# Editing a nanobody against a GCN5-related N-acetyltransferase

Target, a GCN5-related N-acetyltransferase from the Terrabacteria group: MASNAVSIAEAHFNPEVAWFRAIYAGDVPVGFLMLEDNVARQEYFLWRFMISEQYQGRGYGRKALELFFAHVKTRPGADAVETSCVPAKGGPGPFYEKMGFVYTGKEEDGELVMRREL

Starting nanobody, numbered sequentially along its chain: QVKLEESGGGLVQAGGSLRLSCAASGSSISSYDTGWFRQAPGKEREFVADIIGRTGSTYYADSVKGRFTIYRDNYKNTVYLQMNSLKPEDTAVYYCNADRGASGVSYWGQGTQVTVSS

The predicted pose of the binder on its target:
């Protein structure tokens, strides 16, 4: 995970605690993510995912999500992970679609829920 | 902000080939993850292929792997999709999309029609 790779610091997990992790490119923090790691319900949700503007367009987002998916696969009963996004044209939906998320048809708090099989 | 213009669509017989172009202006394509989505009538939009701005790494939907090749020409500020061994199920409007690989805005072209006849 050295100089040119995005890395996610190992999460301290608790079934009822949401975790956030810094995303690094080498030694440089380039973003963060927030995961709902609900082991008790076997529900896994990406609450927040952000790459700082100056580091966007470099593949860091894709690499971070690939590591994130690999992590979620290790969790009890994990067969999918969900997220949500605002449905605006020009928003982040296409990025999540590239990463294998599919719209579920559900809406929560004005956002469309997306699901990715693991 | 980047503006995208697709071209190269048309009518082709099954087994044939087409090359789509996505010409960008306003910004360098090396700053974006640029790629293609497609949408057939009555179906959900689906991801086709993507090329990462700074690394040049490529990604493909399973349905097109081995038949489609994405590549770019930074001098022309253009991304290409070479489509070989076309099938009737490849019939769709193909849209060029640019995003920055994370949260944030994305940009769309107007679309170009590809029709594959049997």
């Amino acid at each position: 995970m050295a100089s040119n790779a995005v890395s996610i610091a190992e999460a301290h997990f608790n079934p009822e605690v949401a975790w956030f992790r810094a995303i690094y490119a080498g030694d440089v923090p380039v973003g963060f993510l927030m995961l709902e790691d609900n082991v008790a319900r076997q529900e896994y949700f990406l609450w927040r995912f952000m790459i700082s503007e100056q580091y966007q367009g470099r593949g860091y987002g894709r690499k971070a999500l690939e590591l994130f998916f690999a992590h979620v696969k290790t969790r009890p009963g994990a067969d999918a992970v969900e997220t949500s996004c605002v449905p605006a044209k020009g928003g982040p939906g296409p990025f999540y679609e590239k990463m294998g998320f599919v719209y579920t048809g559900k809406e929560e708090d004005g956002e469309l829920v997306m699901r990715r099989e693991l | 902000q980047v503006k995208l213009e697709e071209s190269g669509g048309g009518l082709v017989q099954a087994g044939g080939s087409l090359r789509l172009s996505c010409a960008a202006s306003g910004s360098s394509i090396s700053s974006y993850d640029t790629g293609w989505f497609r949408q057939a009538p009555g179906k959900e939009r689906e991801f086709v292929a993507d090329i990462i701005g700074r690394t040049g790494s490529t990604y493909y939907a399973d349905s097109v792997k081995g038949r489609f090749t994405i590549y770019r020409d930074n001098y022309k500020n253009t991304v290409y999709l070479q489509m070989n061994s076309l099938k009737p199920e490849d019939t769709a409007v193909y849209y060029c999309n640019a995003d920055r690989g994370a949260s944030g805005v994305s940009y769309w072209g107007q679309g170009t029609q590809v029709t594959v006849s049997s």

All structures and binding effects here are computed predictions, not experimental findings.

## The CDR2 and CDR3 loops

With p.Tyr59Leu and p.Arg100Glu, predicted affinity sinks far below that of the starting design, our first reference. Binder Tyr59 rests against target Arg62, while binder Arg100 hydrogen-bonds to target Gln56 and the backbones of Glu53 and Gly57. Glutamate cannot donate arginine's side-chain hydrogen bonds, and leucine lacks the aromatic face. The design cannot be placed reliably on the target, so such explanations are inferences.

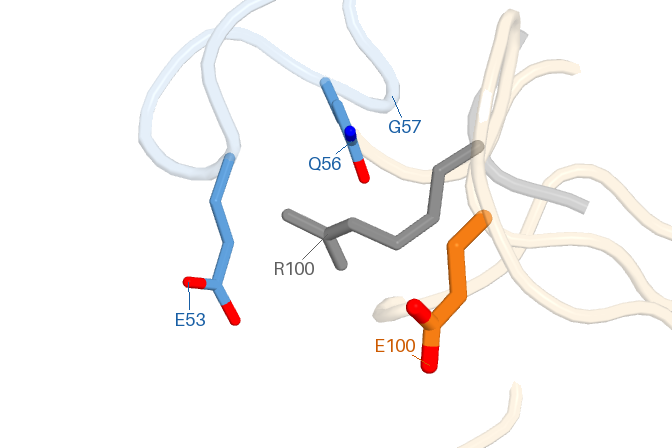
The p.Arg100Glu edit near target Glu53, Gln56 and Gly57, with the old side chain gray, the new one orange and target residues blue. Dashes in these pictures mark polar contacts in a single prediction; the discussion ignores those that don't recur across predictions.

The next design makes p.Arg54Thr and p.Gly101Leu, and the predicted outcome is a steep decline. Binder Arg54 lies against target Gly57 and Arg58, and Gly101 grazes target Phe49, Ile51, Gly61 and Phe95. No dependable pose emerges. Those hydrophobic neighbors might seem to invite leucine, but there may be no room.

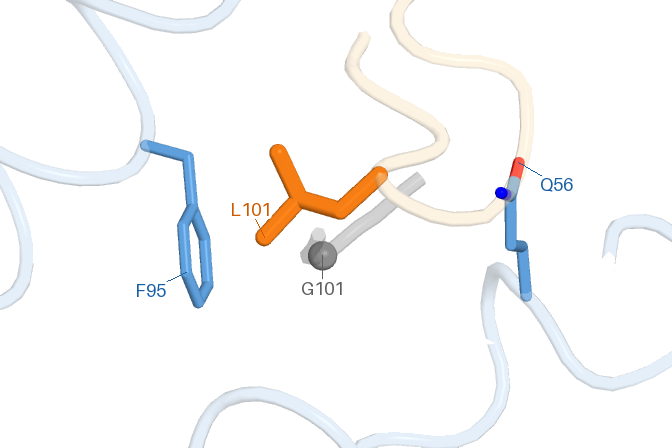
The p.Gly101Leu edit, overlaid on the earlier pose, near target Gln56 and Phe95.

Modelling places p.Ser103Leu with p.Ser106Asp far below the reference. Binder Ser103 skims target Phe49, Met50 and Pro92, and Ser106 hydrogen-bonds to the backbone of target Gly90 and Gly91. The new pose is uncertain, but leucine may crowd its site, and aspartate is a poor partner for backbone carbonyls.

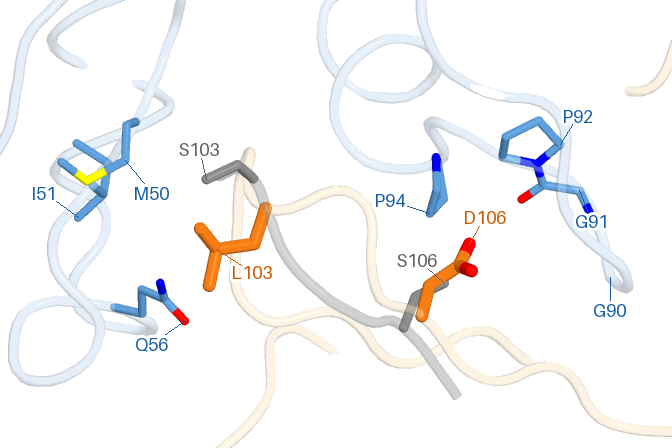
The p.Ser103Leu and p.Ser106Asp edits near target Met50, Gly90, Gly91 and Pro92.

With p.Asn97His and p.Gly101Leu in place, the binder is expected to bind much more loosely. Binder Asn97 sits against target Pro94, where a ring may fit poorly. The pose is unresolved, and the recurrence of Leu101 casts suspicion on it without isolating its effect.

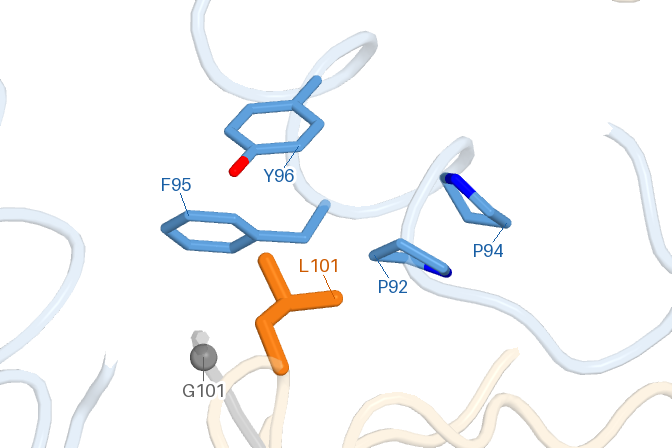
The p.Gly101Leu edit, overlaid on the earlier pose, near target Pro94 and Phe95.

For p.Arg54Gly with p.Gly104Val, the predicted verdict is an improved binder. Binder Arg54 holds a positive charge near target Arg58; glycine removes it and forms a backbone hydrogen bond with target Gly57. Binder Val104 adds a glancing contact with target Gln56 to those with Gly90, Gly91 and Pro92. Relief of repulsion may help, although it does not rescue the earlier design pairing Thr54 with Leu101. Both edits enter the reference.

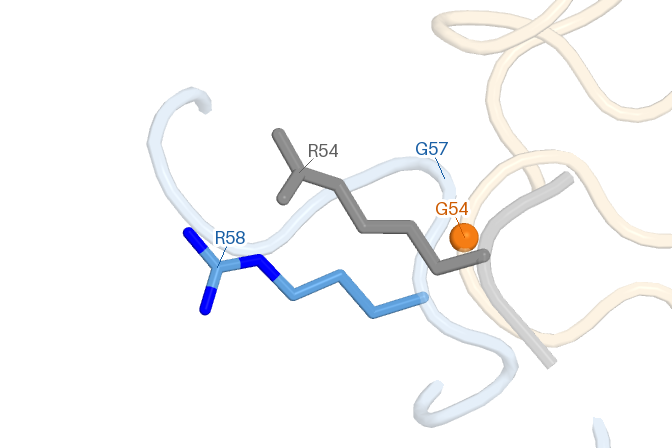
The p.Arg54Gly edit beside target Gly57 and Arg58.

Computationally, the design carrying p.Tyr59Asp and p.Gly101Phe compares very unfavorably with the reference. Aspartate might in principle pair with target Arg62, but it gives up the ring that lies there. Phenylalanine adds bulk at binder position 101, again without a trustworthy pose.

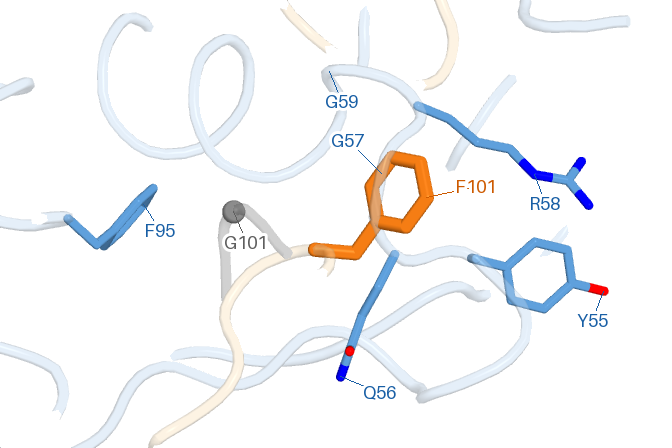
The p.Gly101Phe edit, overlaid on the earlier pose, near target Gln56, Gly57 and Phe95.

## Around target Phe95 and Lys98

With p.Gly53Ala and p.Asp99Met, predicted affinity falls far below the reference. Binder Gly53 just reaches target Gly57, and binder Asp99 forms a salt bridge with target Lys98. Neutral methionine cannot keep that bridge, a plausible reason why no clear pose is found.

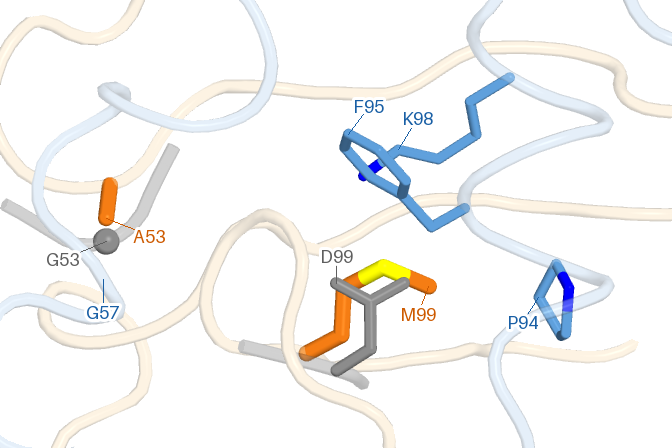
The p.Asp99Met and p.Gly53Ala edits near target Gly57, Phe95 and Lys98.

Combining p.Tyr59Ser and p.Asp99Pro brings a large predicted decline. The binder gives up both the ring against target Arg62 and a charge facing target Lys98, while proline also constrains the CDR3 backbone. Its placement is uncertain.

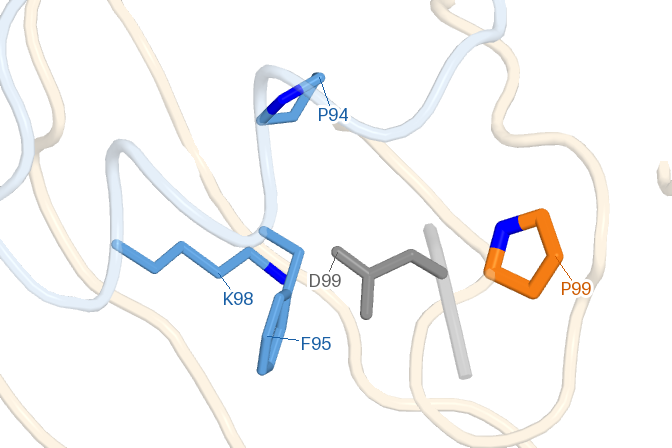
The p.Asp99Pro edit, overlaid on the earlier pose, near target Pro94, Phe95 and Lys98.

The calculation ranks p.Asp33Gly with p.Ala102Val well below the reference. Binder Asp33, in CDR1, lightly touches target Gly57 and Lys98, and Ala102 nestles against target Ile51 and Gln56. With no settled pose, either lost charge or added branching could be responsible.

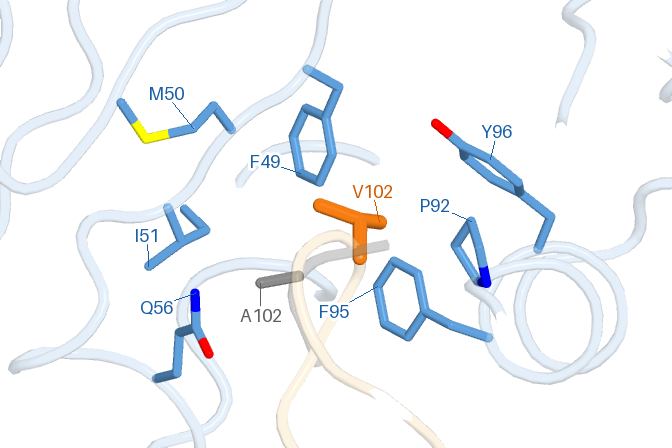
The p.Ala102Val edit near target Phe49, Ile51 and Gln56.

Given p.Ala102Pro and p.Val105Ile, the binder is predicted to bind more loosely. Binder Pro102 keeps target Ile51, trades Gln56 for Phe49, Phe95 and Tyr96, and Ile105 settles against target Gly90. However, binder Ser103 shifts toward target Met50, losing the reference's hydrogen bond to the Phe49 backbone and its contact with Tyr96. Extra hydrophobic contact apparently does not pay for disturbing this neighbor.

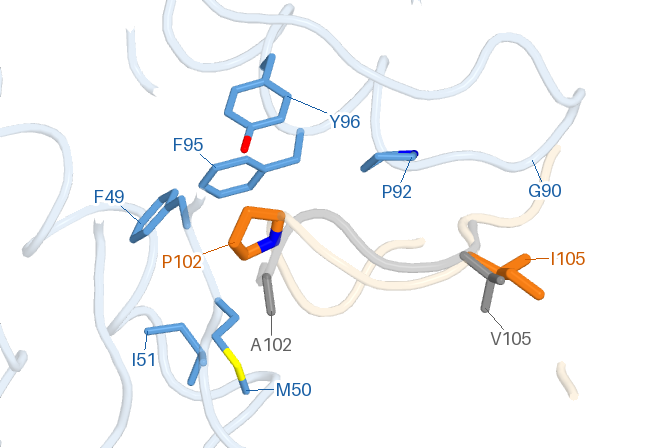
The p.Ala102Pro and p.Val105Ile edits near target Phe49, Ile51, Gly90, Phe95 and Tyr96.

For p.Asp99Ser with p.Ser103Thr, the computed verdict is a badly impaired binder, with no reliable pose. Serine cannot form the salt bridge to target Lys98. Threonine keeps the hydroxyl at binder position 103, but its methyl group may crowd target Phe49 and Tyr96.

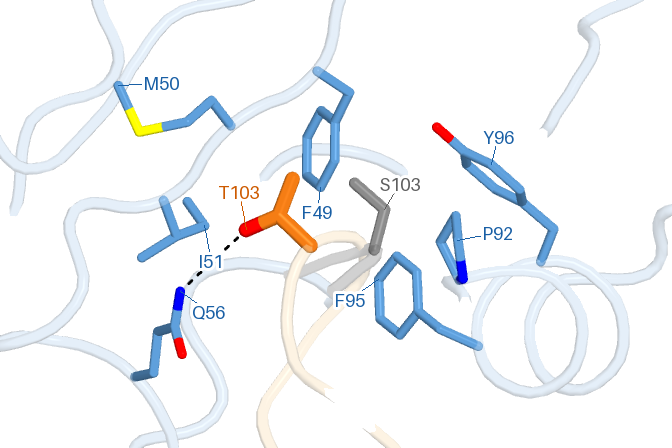
The p.Ser103Thr edit near target Phe49, Met50 and Tyr96.

In the model, p.Ser103Arg with p.Ser106Pro compares very poorly with the reference. Arginine is far larger than the serine beside target Tyr96, and proline has neither a backbone NH nor a hydroxyl to offer target Gly90 and Gly91. Either could explain the undetermined pose.

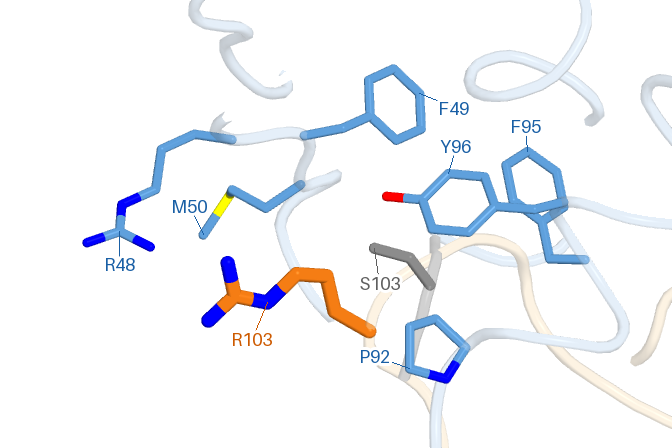
The p.Ser103Arg edit near target Arg48, Phe49 and Tyr96.

With p.Asp99Leu and p.Val104Trp, expected affinity drops far below the reference. The binder again loses a salt bridge to target Lys98, while a large ring replaces a valine that only brushes target Gln56 and the Gly90 to Pro92 stretch. The model cannot position this design with confidence.

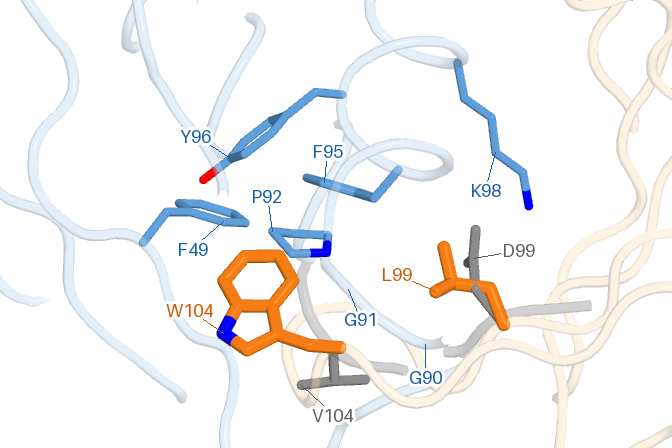
The p.Val104Trp and p.Asp99Leu edits near target Pro92, Phe95 and Lys98.

## The rim and its neighboring contacts

Next come p.Ser30Thr and p.Val105Arg, and the predicted outcome is an improvement. Binder position 30 has no lasting target contact before or after, and Arg105, like valine, only grazes target Gly90 and Gly91. Binder Ser103 switches its hydrogen bond from the target's Phe49 backbone to Tyr96. The edited residues' own contacts do not explain the gain. Both edits are carried forward.

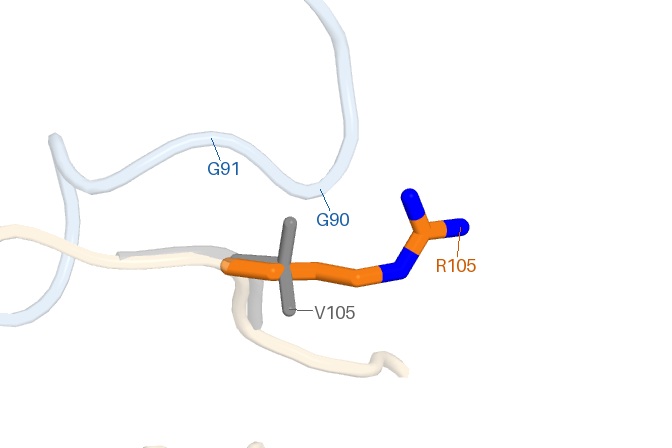
The p.Val105Arg edit beside target Gly90 and Gly91.

Modelling puts p.Thr55Ser with p.Arg105Val below the reference. Binder position 55 loses its faint contact with target Arg58, Val105 still skims target Gly90 and Gly91, and binder Trp108 comes away from target Lys89. This fits a benefit from Arg105, though the second edit prevents a firm conclusion.

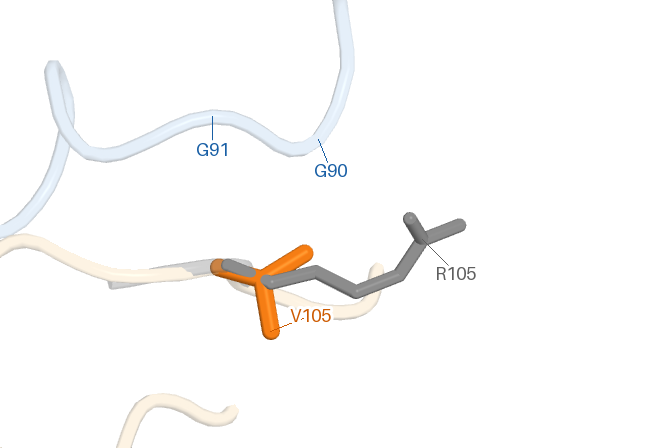
The p.Arg105Val edit beside target Gly90 and Gly91.

With p.Asp33Glu and p.Gly101Tyr, predicted binding is much weaker and the pose doubtful. Glutamate preserves the charge near target Lys98. Tyrosine replaces a binder glycine close to target Ile51, Gly61, Arg62 and Phe95, where crowding would also account for the leucine and phenylalanine designs.

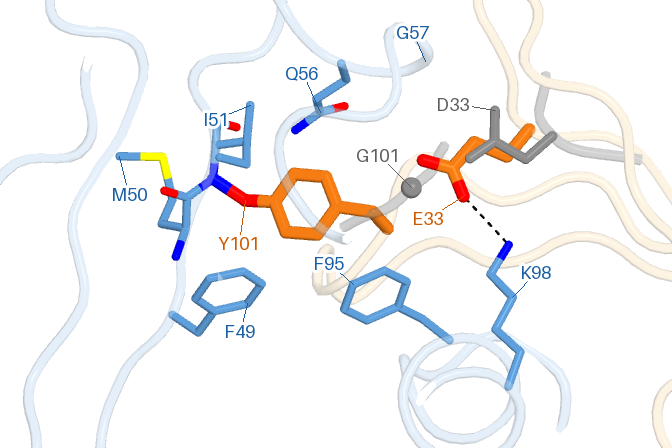
The p.Gly101Tyr and p.Asp33Glu edits near target Ile51, Gly57, Phe95 and Lys98.

For p.Asp33Asn with p.Tyr59Asn, the predicted verdict is a severely impaired binder. One edit neutralizes a charge near target Lys98, and the other removes the ring against target Arg62. No convincing pose is available to separate their effects.

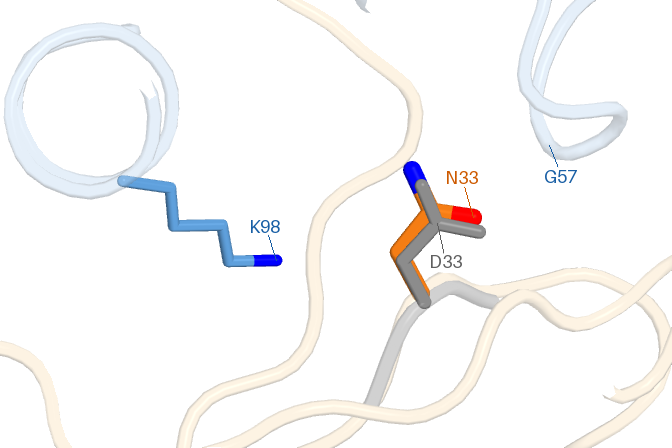
The p.Asp33Asn edit near target Gly57 and Lys98.

Computationally, p.Ile52Gly with p.Val104Gly compares favorably with the reference. Binder Ile52 by now only skims target Gly57, Arg58 and Gly59, and glycine makes no steady contact. Binder position 104 gives up its packing against target Gln56, lightly touching Gly90 to Pro92 instead, and binder Arg100 loses a hydrogen bond to Gln56. These losses do not explain the gain, but Val104 appears dispensable. This design becomes the reference.

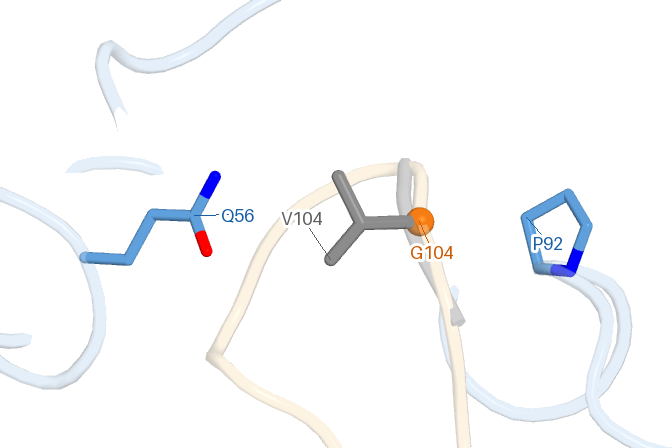
The p.Val104Gly edit near target Gln56 and Pro92.

With p.Tyr59Trp and p.Ala102Val, predicted affinity sinks far below the reference. Binder Trp59 still meets target Arg62, and Val102 still meets target Ile51 and Gln56, but binder Trp108 loses target Lys89. The larger side chains may shift the binder, although the contacts say little about so large a drop.

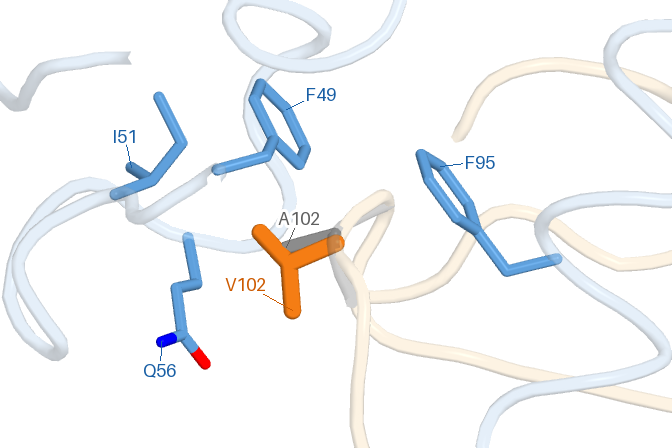
The p.Ala102Val edit near target Phe49, Ile51, Gln56 and Phe95.

## The interface as a whole

The best design carries p.Ser30Thr, p.Ile52Gly, p.Arg54Gly and p.Val105Arg, with position 104 back at glycine. It is predicted to bind far better than the starting nanobody, with a confidently modelled interface.

Its sequence: QVKLEESGGGLVQAGGSLRLSCAASGSSITSYDTGWFRQAPGKEREFVADIGGGTGSTYYADSVKGRFTIYRDNYKNTVYLQMNSLKPEDTAVYYCNADRGASGRSYWGQGTQVTVSS

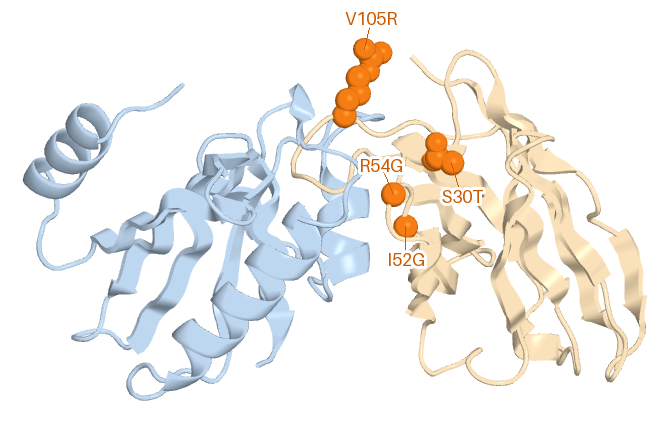
The final complex, with the target pale blue, the binder pale orange and side chains that differ from the start as orange spheres.

Because edits always come in pairs, preferences at single positions remain inferences. The predictions favor surrounding target Lys98 with the binder's acidic Asp50 and Asp99 and aromatic Phe37 and Phe47, with Asp33 adding a hydrogen bond. Binder Arg45 pairs with target Glu97, Asn97 and Trp108 cover target Pro94, and Trp108 also reaches Lys89. Binder Tyr59 lies against target Arg62, and every design replacing it fares far worse.

In CDR3, the predictions favor Arg100 for hydrogen bonds to target Glu53, Gln56 and Gly57, followed by small residues: Gly101, Ala102 against target Ile51, Ser103 bonding to target Tyr96, and Ser106 bonding to the target's Gly90 and Gly91 backbone. At the rim, they lean toward binder glycines at 52 and 54 and arginine at 105. They argue against bulk at binder positions 101 to 103, losing the charge of Asp99, and possibly a positive side chain beside target Arg58.